# Substitutions in a minibinder against a fungal cullin domain

The surface this binder covers is mostly helical, with a short loop at one edge. It combines exposed aromatic rings and small alanines with a polar flank bearing arginines and histidines. It belongs to a CULLIN-2 domain-containing protein from Favolaschia claudopus, and the sequence may represent just one domain.

Target sequence: MAEELWRTDLEPTVAGILTGNEPLTFAAHAAVYSKIFNYVAEGKAKGSSEESQAQIYTQVQTFLDEHTKRIASAAPTSDDGELATYYDTEWDRFSSGAAVLHRLLNYLNRHYVFRKRAEGHLNIVTIRNLALGSWRENVFEPLSPRLEKASPNQEQVESIRNRLNSEELLDDKFKEMRITSPQPA

Starting binder, 68 residues: SKEKDNYMLSVVFNHVKAAGEKYGLSDETQRDLFEAVVDIVVKRAVPRAEIEATVKRELGKLVAKVLQ

The two are predicted to dock like this:
């Protein structure tokens, strides 16, 4: 079932990506992609392909929610300079991992997320936007009052808020193969 | 079928990995190529007997595009 697939085959790789301790090789990516592909294909044969994908999506969402809450709970409580350093370090790790996770689970982006959004379910978002939404809700927003006090760059905090709030613009950029083109300014 | 799907996934993996080694492609590029070729094979409902030929042809086109 989806919980067993998640626990046994997906969660260890997802956790490794988000903690930054395991680079995602092509071979590891292909293995995970193939497991998802086969699970959904079995669901399709039984007329439950959409449910199979929704179950995996929910497992990812739950994991991201718990992971970001753990990041927030580990934040320094007494030193504003230490808080700012902690936030920047964890953000760099998480955002880099979110981009990798988005690619790892791209099956869901192309087949589940795209379809659900075309059907009007706009609360279903790409894996990267799911991750960034969890970060915004569980890390950035709870810590932002302290970050505003701790950061000499008040404009930087507001810029982070604005970028997180406008994440839908980033989905189109993830559709491109970014092999040879730098991002426009 | 499950066996056809596993064969197709294996064929795509092997050809993308070989191209990655031959042309020095990054892991990110190999991931993109793998997914694109799998999508082509599935979308076109390619019969098992034609899978490897289709993978070679379509991957070749994509690699040429990457290398230009």

Every structure and binding outcome here is a computational prediction, not a measurement. The binder meets the target through its first two helices. Each candidate is compared with the parent, the best design up to that point.

## Arginine in place of Glu35

Glu35, on the binder's second helix, hydrogen-bonds to target His29 and Asn106 and rests against Tyr33. With arginine here, predicted affinity falls. The His29 bond survives, but the Asn106 bond goes, and the new positive charge sits near target Arg103, which probably repels it.

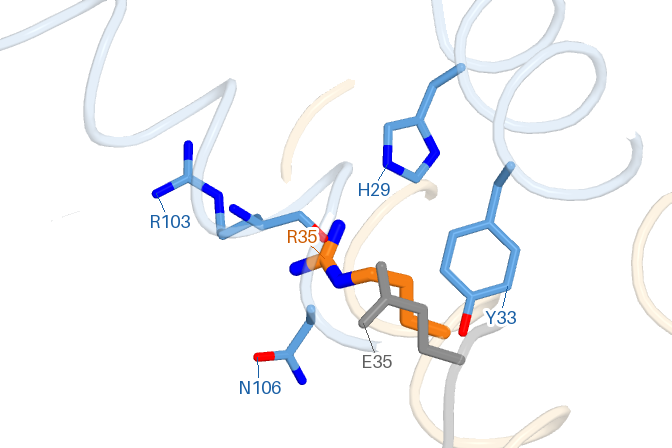
Arginine (orange) in place of Glu35 (gray), with target His29, Tyr33, Arg103 and Asn106 in blue. Here and below, any dashes link polar atoms that lie close in one sampled model; the discussion ignores those that don't recur across predictions.

## Serine in place of Ala49

Ala49, on the binder's third helix, has no lasting contact with the target. Serine is predicted to be harmless but brings no gain. It also stays clear of the interface, so the parent is unchanged.

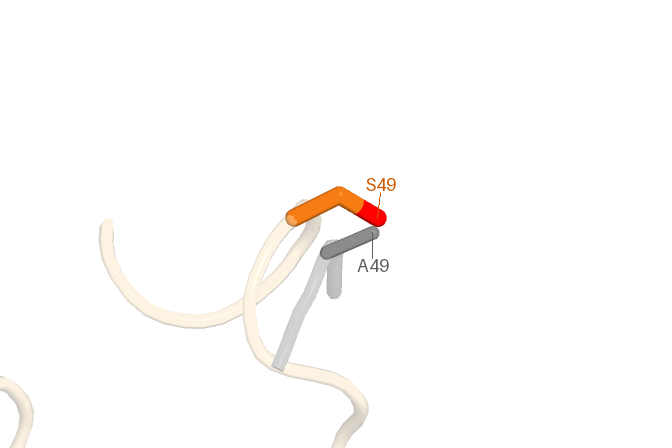
Serine in place of Ala49, with no target residue near enough to show.

## Tyrosine in place of Leu9, serine in place of Asp27

In the binder, first-helix Leu9 lies against target Ser34 and Phe37, and second-helix Asp27 against target Thr25 and Phe26. This candidate is a much poorer predicted binder. Tyrosine keeps leucine's partners, but serine makes no stable contact, and binder Met8 loses Phe37. Reduced cover on both phenylalanines may explain it, though neither substitution can be blamed alone.

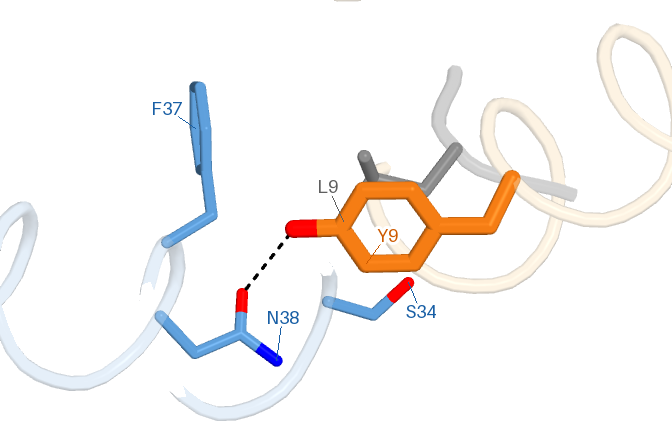
Tyrosine in place of Leu9, beside target Ser34, Phe37 and Asn38.

## Arginine in place of Asn6

Asn6, on the binder's first helix, hydrogen-bonds to target Asn38. Predicted affinity holds about level, and the parent stays. Arginine only grazes Asn38, suggesting that the bond is dispensable or that small contact gains elsewhere offset it.

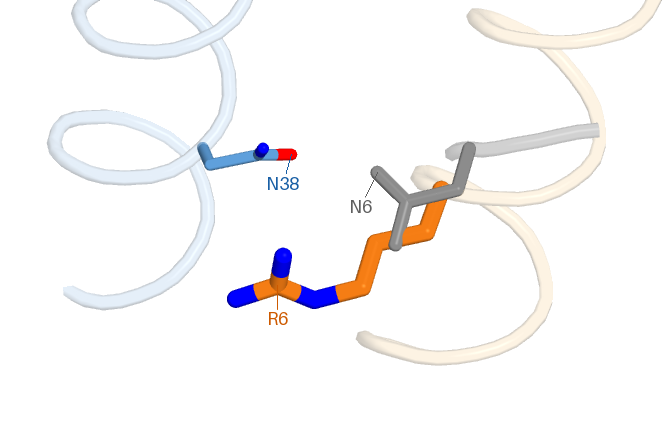
Arginine in place of Asn6, beside target Asn38.

## Serine in place of Glu35

This substitution shortens the binder side chain that reaches target His29, Asn106 and Tyr33. It is predicted to be harmful. Serine makes neither hydrogen bond and only brushes its neighbours, so merely avoiding a positive charge here seems insufficient.

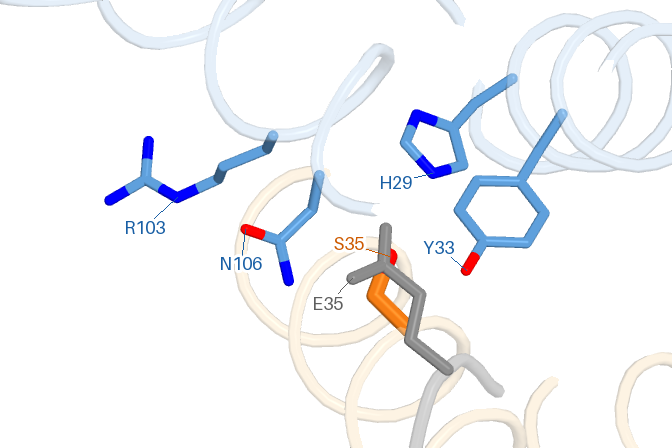
Serine in place of Glu35, with target His29, Tyr33, Arg103 and Asn106.

## Tyrosine in place of Val16, histidine in place of Arg31

Binder Val16, on the first helix, touches target Phe26, while Arg31, on the second, touches Phe26 and His29. The pair gives a poorer predicted binder. Both new rings retain these contacts and histidine adds target Leu24, so the contacts do not explain the decline.

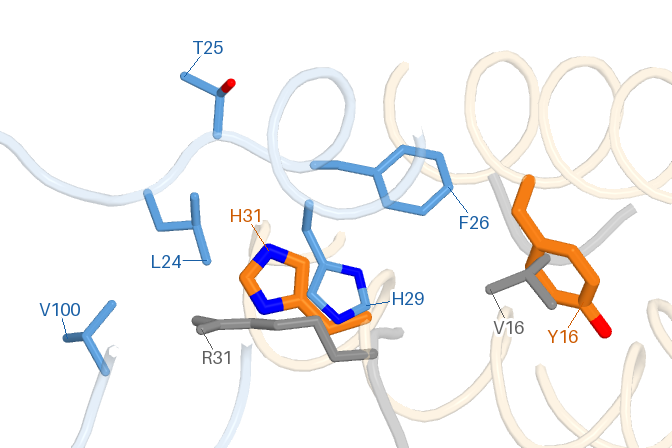
Tyrosine in place of Val16 and histidine in place of Arg31, near target Leu24, Phe26 and His29.

## Phenylalanine in place of Lys17, aspartate in place of Glu35

Lys17, on the binder's first helix, lies against target Phe26, and Glu35 engages target His29, Asn106 and Tyr33. Predicted affinity falls sharply. Phenylalanine still meets Phe26, but aspartate keeps only the His29 bond. One carbon shorter than glutamate, it may have the charge without the reach, although the phenylalanine could share the blame.

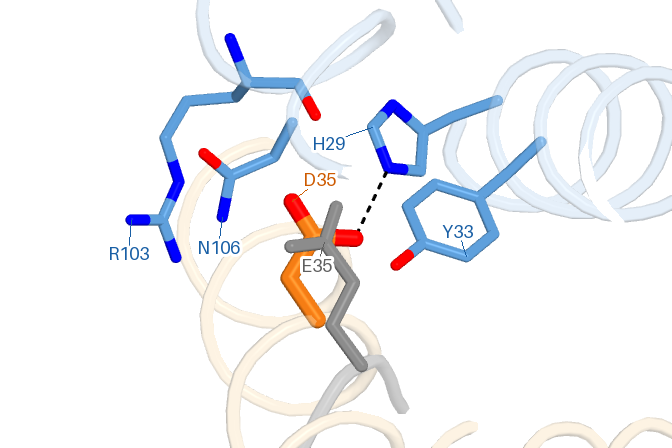
Aspartate in place of Glu35, with target His29, Tyr33, Arg103 and Asn106.

## Valine in place of Asp27

Binder Asp27 sits against target Thr25 and Phe26, where the loop enters a helix. The valine candidate is a better predicted binder and becomes the parent. Valine contacts Phe26, while binder Arg31 loses touch with that ring. A nonpolar side chain probably suits the aromatic surface better than a carboxylate, which is costly to shield from water.

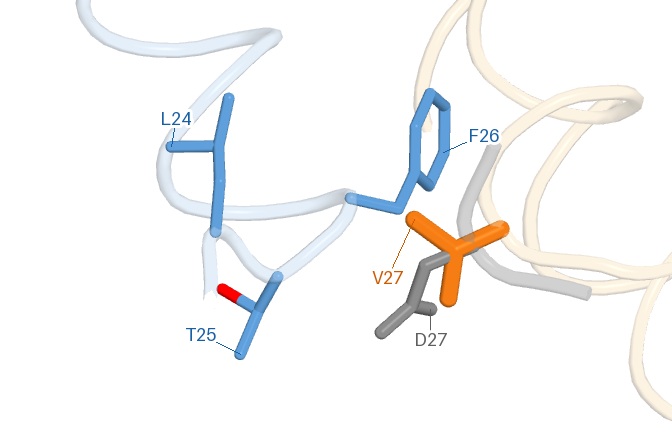
Valine in place of Asp27, beside target Leu24, Thr25 and Phe26.

## Leucines in place of Asp5 and Asn6

On the binder's first helix, Asp5 touches target Phe37 and Asn6 bonds to target Asn38. Together the leucines are predicted to be harmful. Leu5 keeps Phe37, Leu6 scarcely reaches Asn38, and binder Glu35 loses a salt bridge to target Arg110 that the current parent has. Since arginine at position 6 gives up the Asn38 bond without predicted cost, that loss alone is a doubtful explanation.

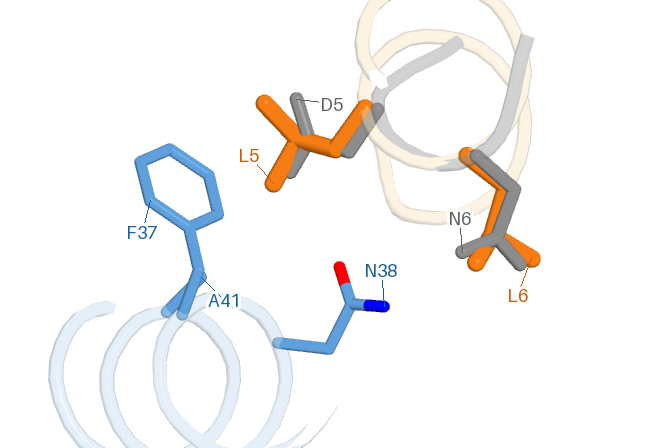
Leucines in place of Asp5 and Asn6, near target Phe37, Asn38 and Ala41.

## Tryptophan in place of Phe34, serine in place of Asp39

On the binder's second helix, Phe34 nestles among target Phe26, Ala30 and Tyr33, and Asp39 forms a salt bridge with target Arg110. Predicted affinity drops. Tryptophan keeps the same neighbours, but serine offers Arg110 only a hydrogen bond, and binder Glu35 loses its bridge too. Weaker charge pairing is a plausible cause, though the larger ring may contribute.

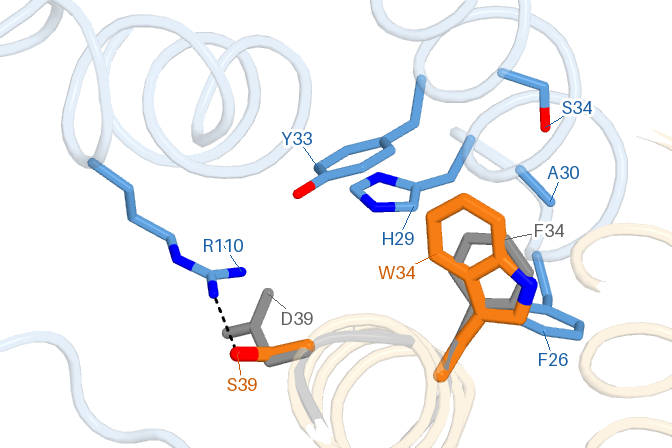
Tryptophan in place of Phe34 and serine in place of Asp39, with the old binder overlaid on the new pose, near target Phe26, Ala30, Tyr33 and Arg110.

## Arginine in place of Met8

Met8, on the binder's first helix, leans on target Phe37. This single substitution yields a far poorer predicted binder. Arginine finds no settled contact with the target, which suggests that methionine's flexible, nonpolar chain provides important cover for the ring.

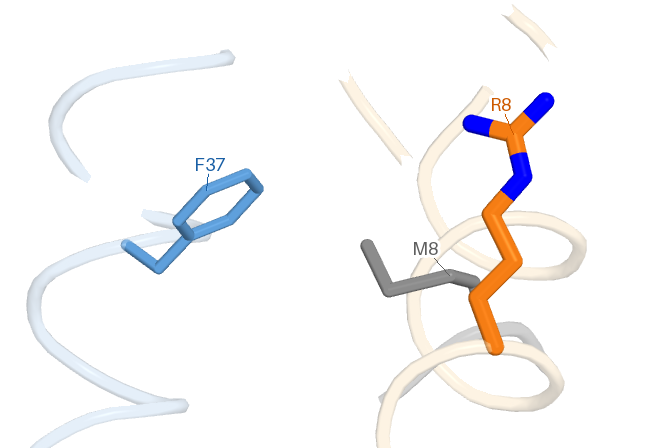
Arginine in place of Met8, beside target Phe37.

## Phenylalanine in place of Arg31

In the current parent, binder Arg31 touches target Leu24 and His29, hydrogen-bonds to the Leu24 backbone and lies near the like-charged Arg103. Predicted affinity is essentially unchanged, so the parent stays. Phenylalanine meets target Phe26, His29 and Tyr33. The new packing and relief from repulsion may simply balance the lost bond.

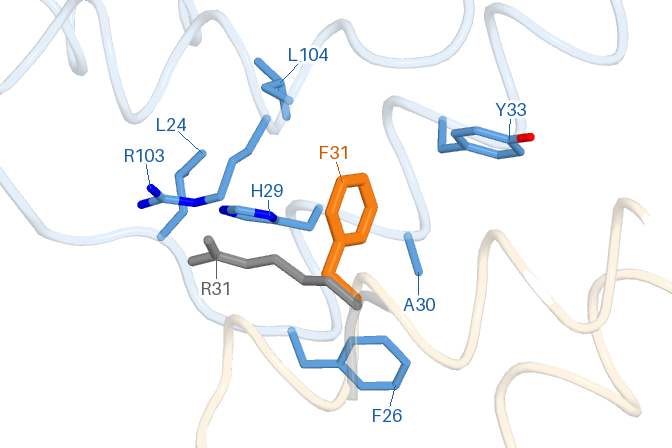
Phenylalanine in place of Arg31, among target Leu24, Phe26, His29, Tyr33 and Arg103.

## Alanine in place of Arg31, glutamate in place of Asp39

Binder Arg31 contacts target Leu24 and His29 close to Arg103, while binder Asp39 pairs with target Arg110. Predicted affinity rises, and this candidate becomes the parent. Alanine retains His29, and binder Glu28 gains contact with Arg103, including a backbone hydrogen bond. The longer Glu39 keeps the Arg110 salt bridge and adds hydrogen bonds to target Tyr33 and His111. Extra reach and reduced repulsion may both help, but their shares cannot be separated.

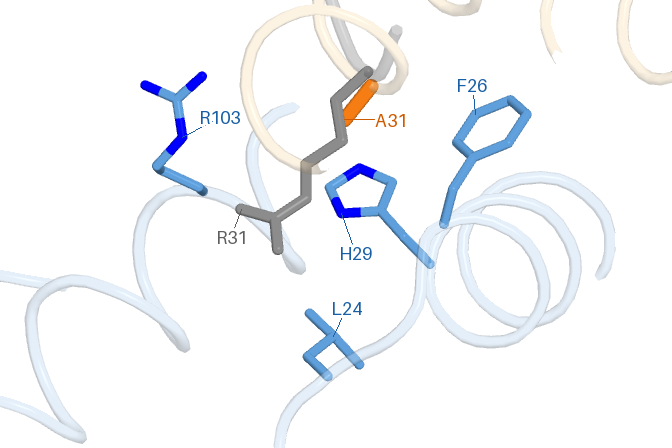
Alanine in place of Arg31, near target Leu24, Phe26, His29 and Arg103.

## Arginine in place of Leu9

Binder Leu9 now touches only target Ser34. Arginine is predicted to be harmless, with no clear benefit, and is not carried forward. It lies along target Tyr33, Ser34 and Phe37 and hydrogen-bonds to Ser34 and Asn38. However, binder Met8 and Val38 both lose Phe37, perhaps cancelling those gains.

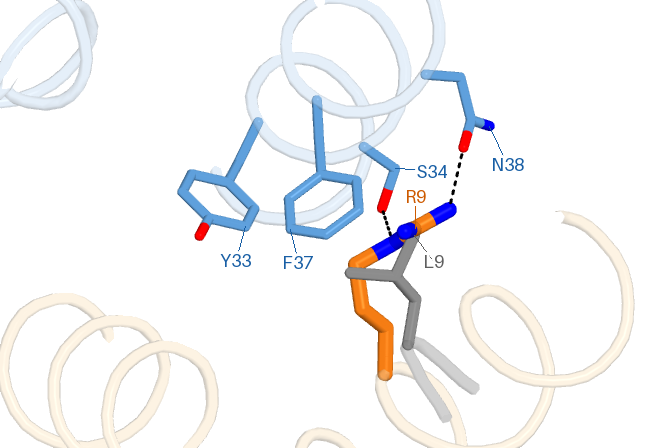
Arginine in place of Leu9, with target Tyr33, Ser34, Phe37 and Asn38.

## Asparagine in place of Gln30

Gln30, on the binder's second helix, rests against target Phe26. This candidate is about as good a predicted binder as the parent, which is retained. The shorter amide still reaches the ring, so exact length seems to matter little.

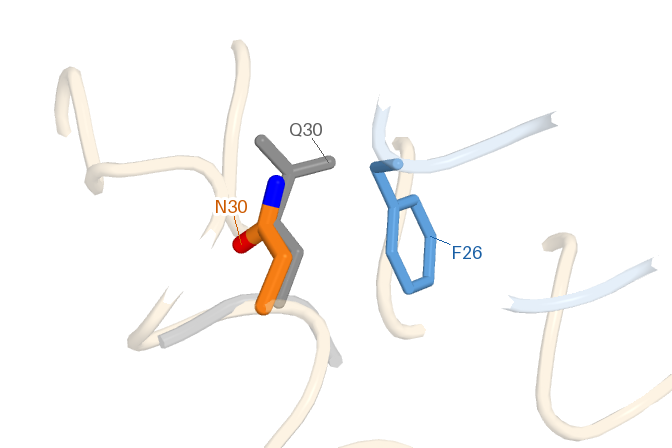
Asparagine in place of Gln30, beside target Phe26.

## What the target wants

The best design carries valine in place of Asp27, alanine in place of Arg31 and glutamate in place of Asp39. It is a better predicted binder than the starting design, with a confidently modelled interface.

Final sequence: SKEKDNYMLSVVFNHVKAAGEKYGLSVETQADLFEAVVEIVVKRAVPRAEIEATVKRELGKLVAKVLQ

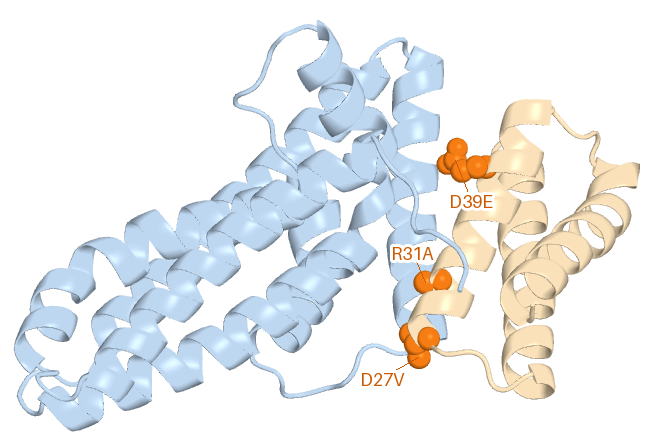
The final complex, with the target pale blue, the binder pale orange and the substituted side chains as orange spheres.

The predictions favor nonpolar cover for the target's exposed rings. Binder Phe13, Val16, Val27 and Phe34 surround target Phe26, while binder Met8, Val38 and Val42 cover target Phe37. Of these positions, single substitutions support valine at 27 and methionine at 8; the others rest mainly on modelled contacts.

On the polar flank, the predictions favor acids with enough reach. Binder Asp32 pairs with target Arg103, and binder Glu35 and Glu39 pair with Arg110 while bonding to nearby polar side chains. Alanine at binder position 31 is favored in combination with Glu39. Positions 6, 9, 30 and 49 each tolerate the single substitution tried. The changes to avoid, by these predictions, are arginine at 8 or 35, a shorter side chain at 35 and, less certainly, serine at 27 or 39.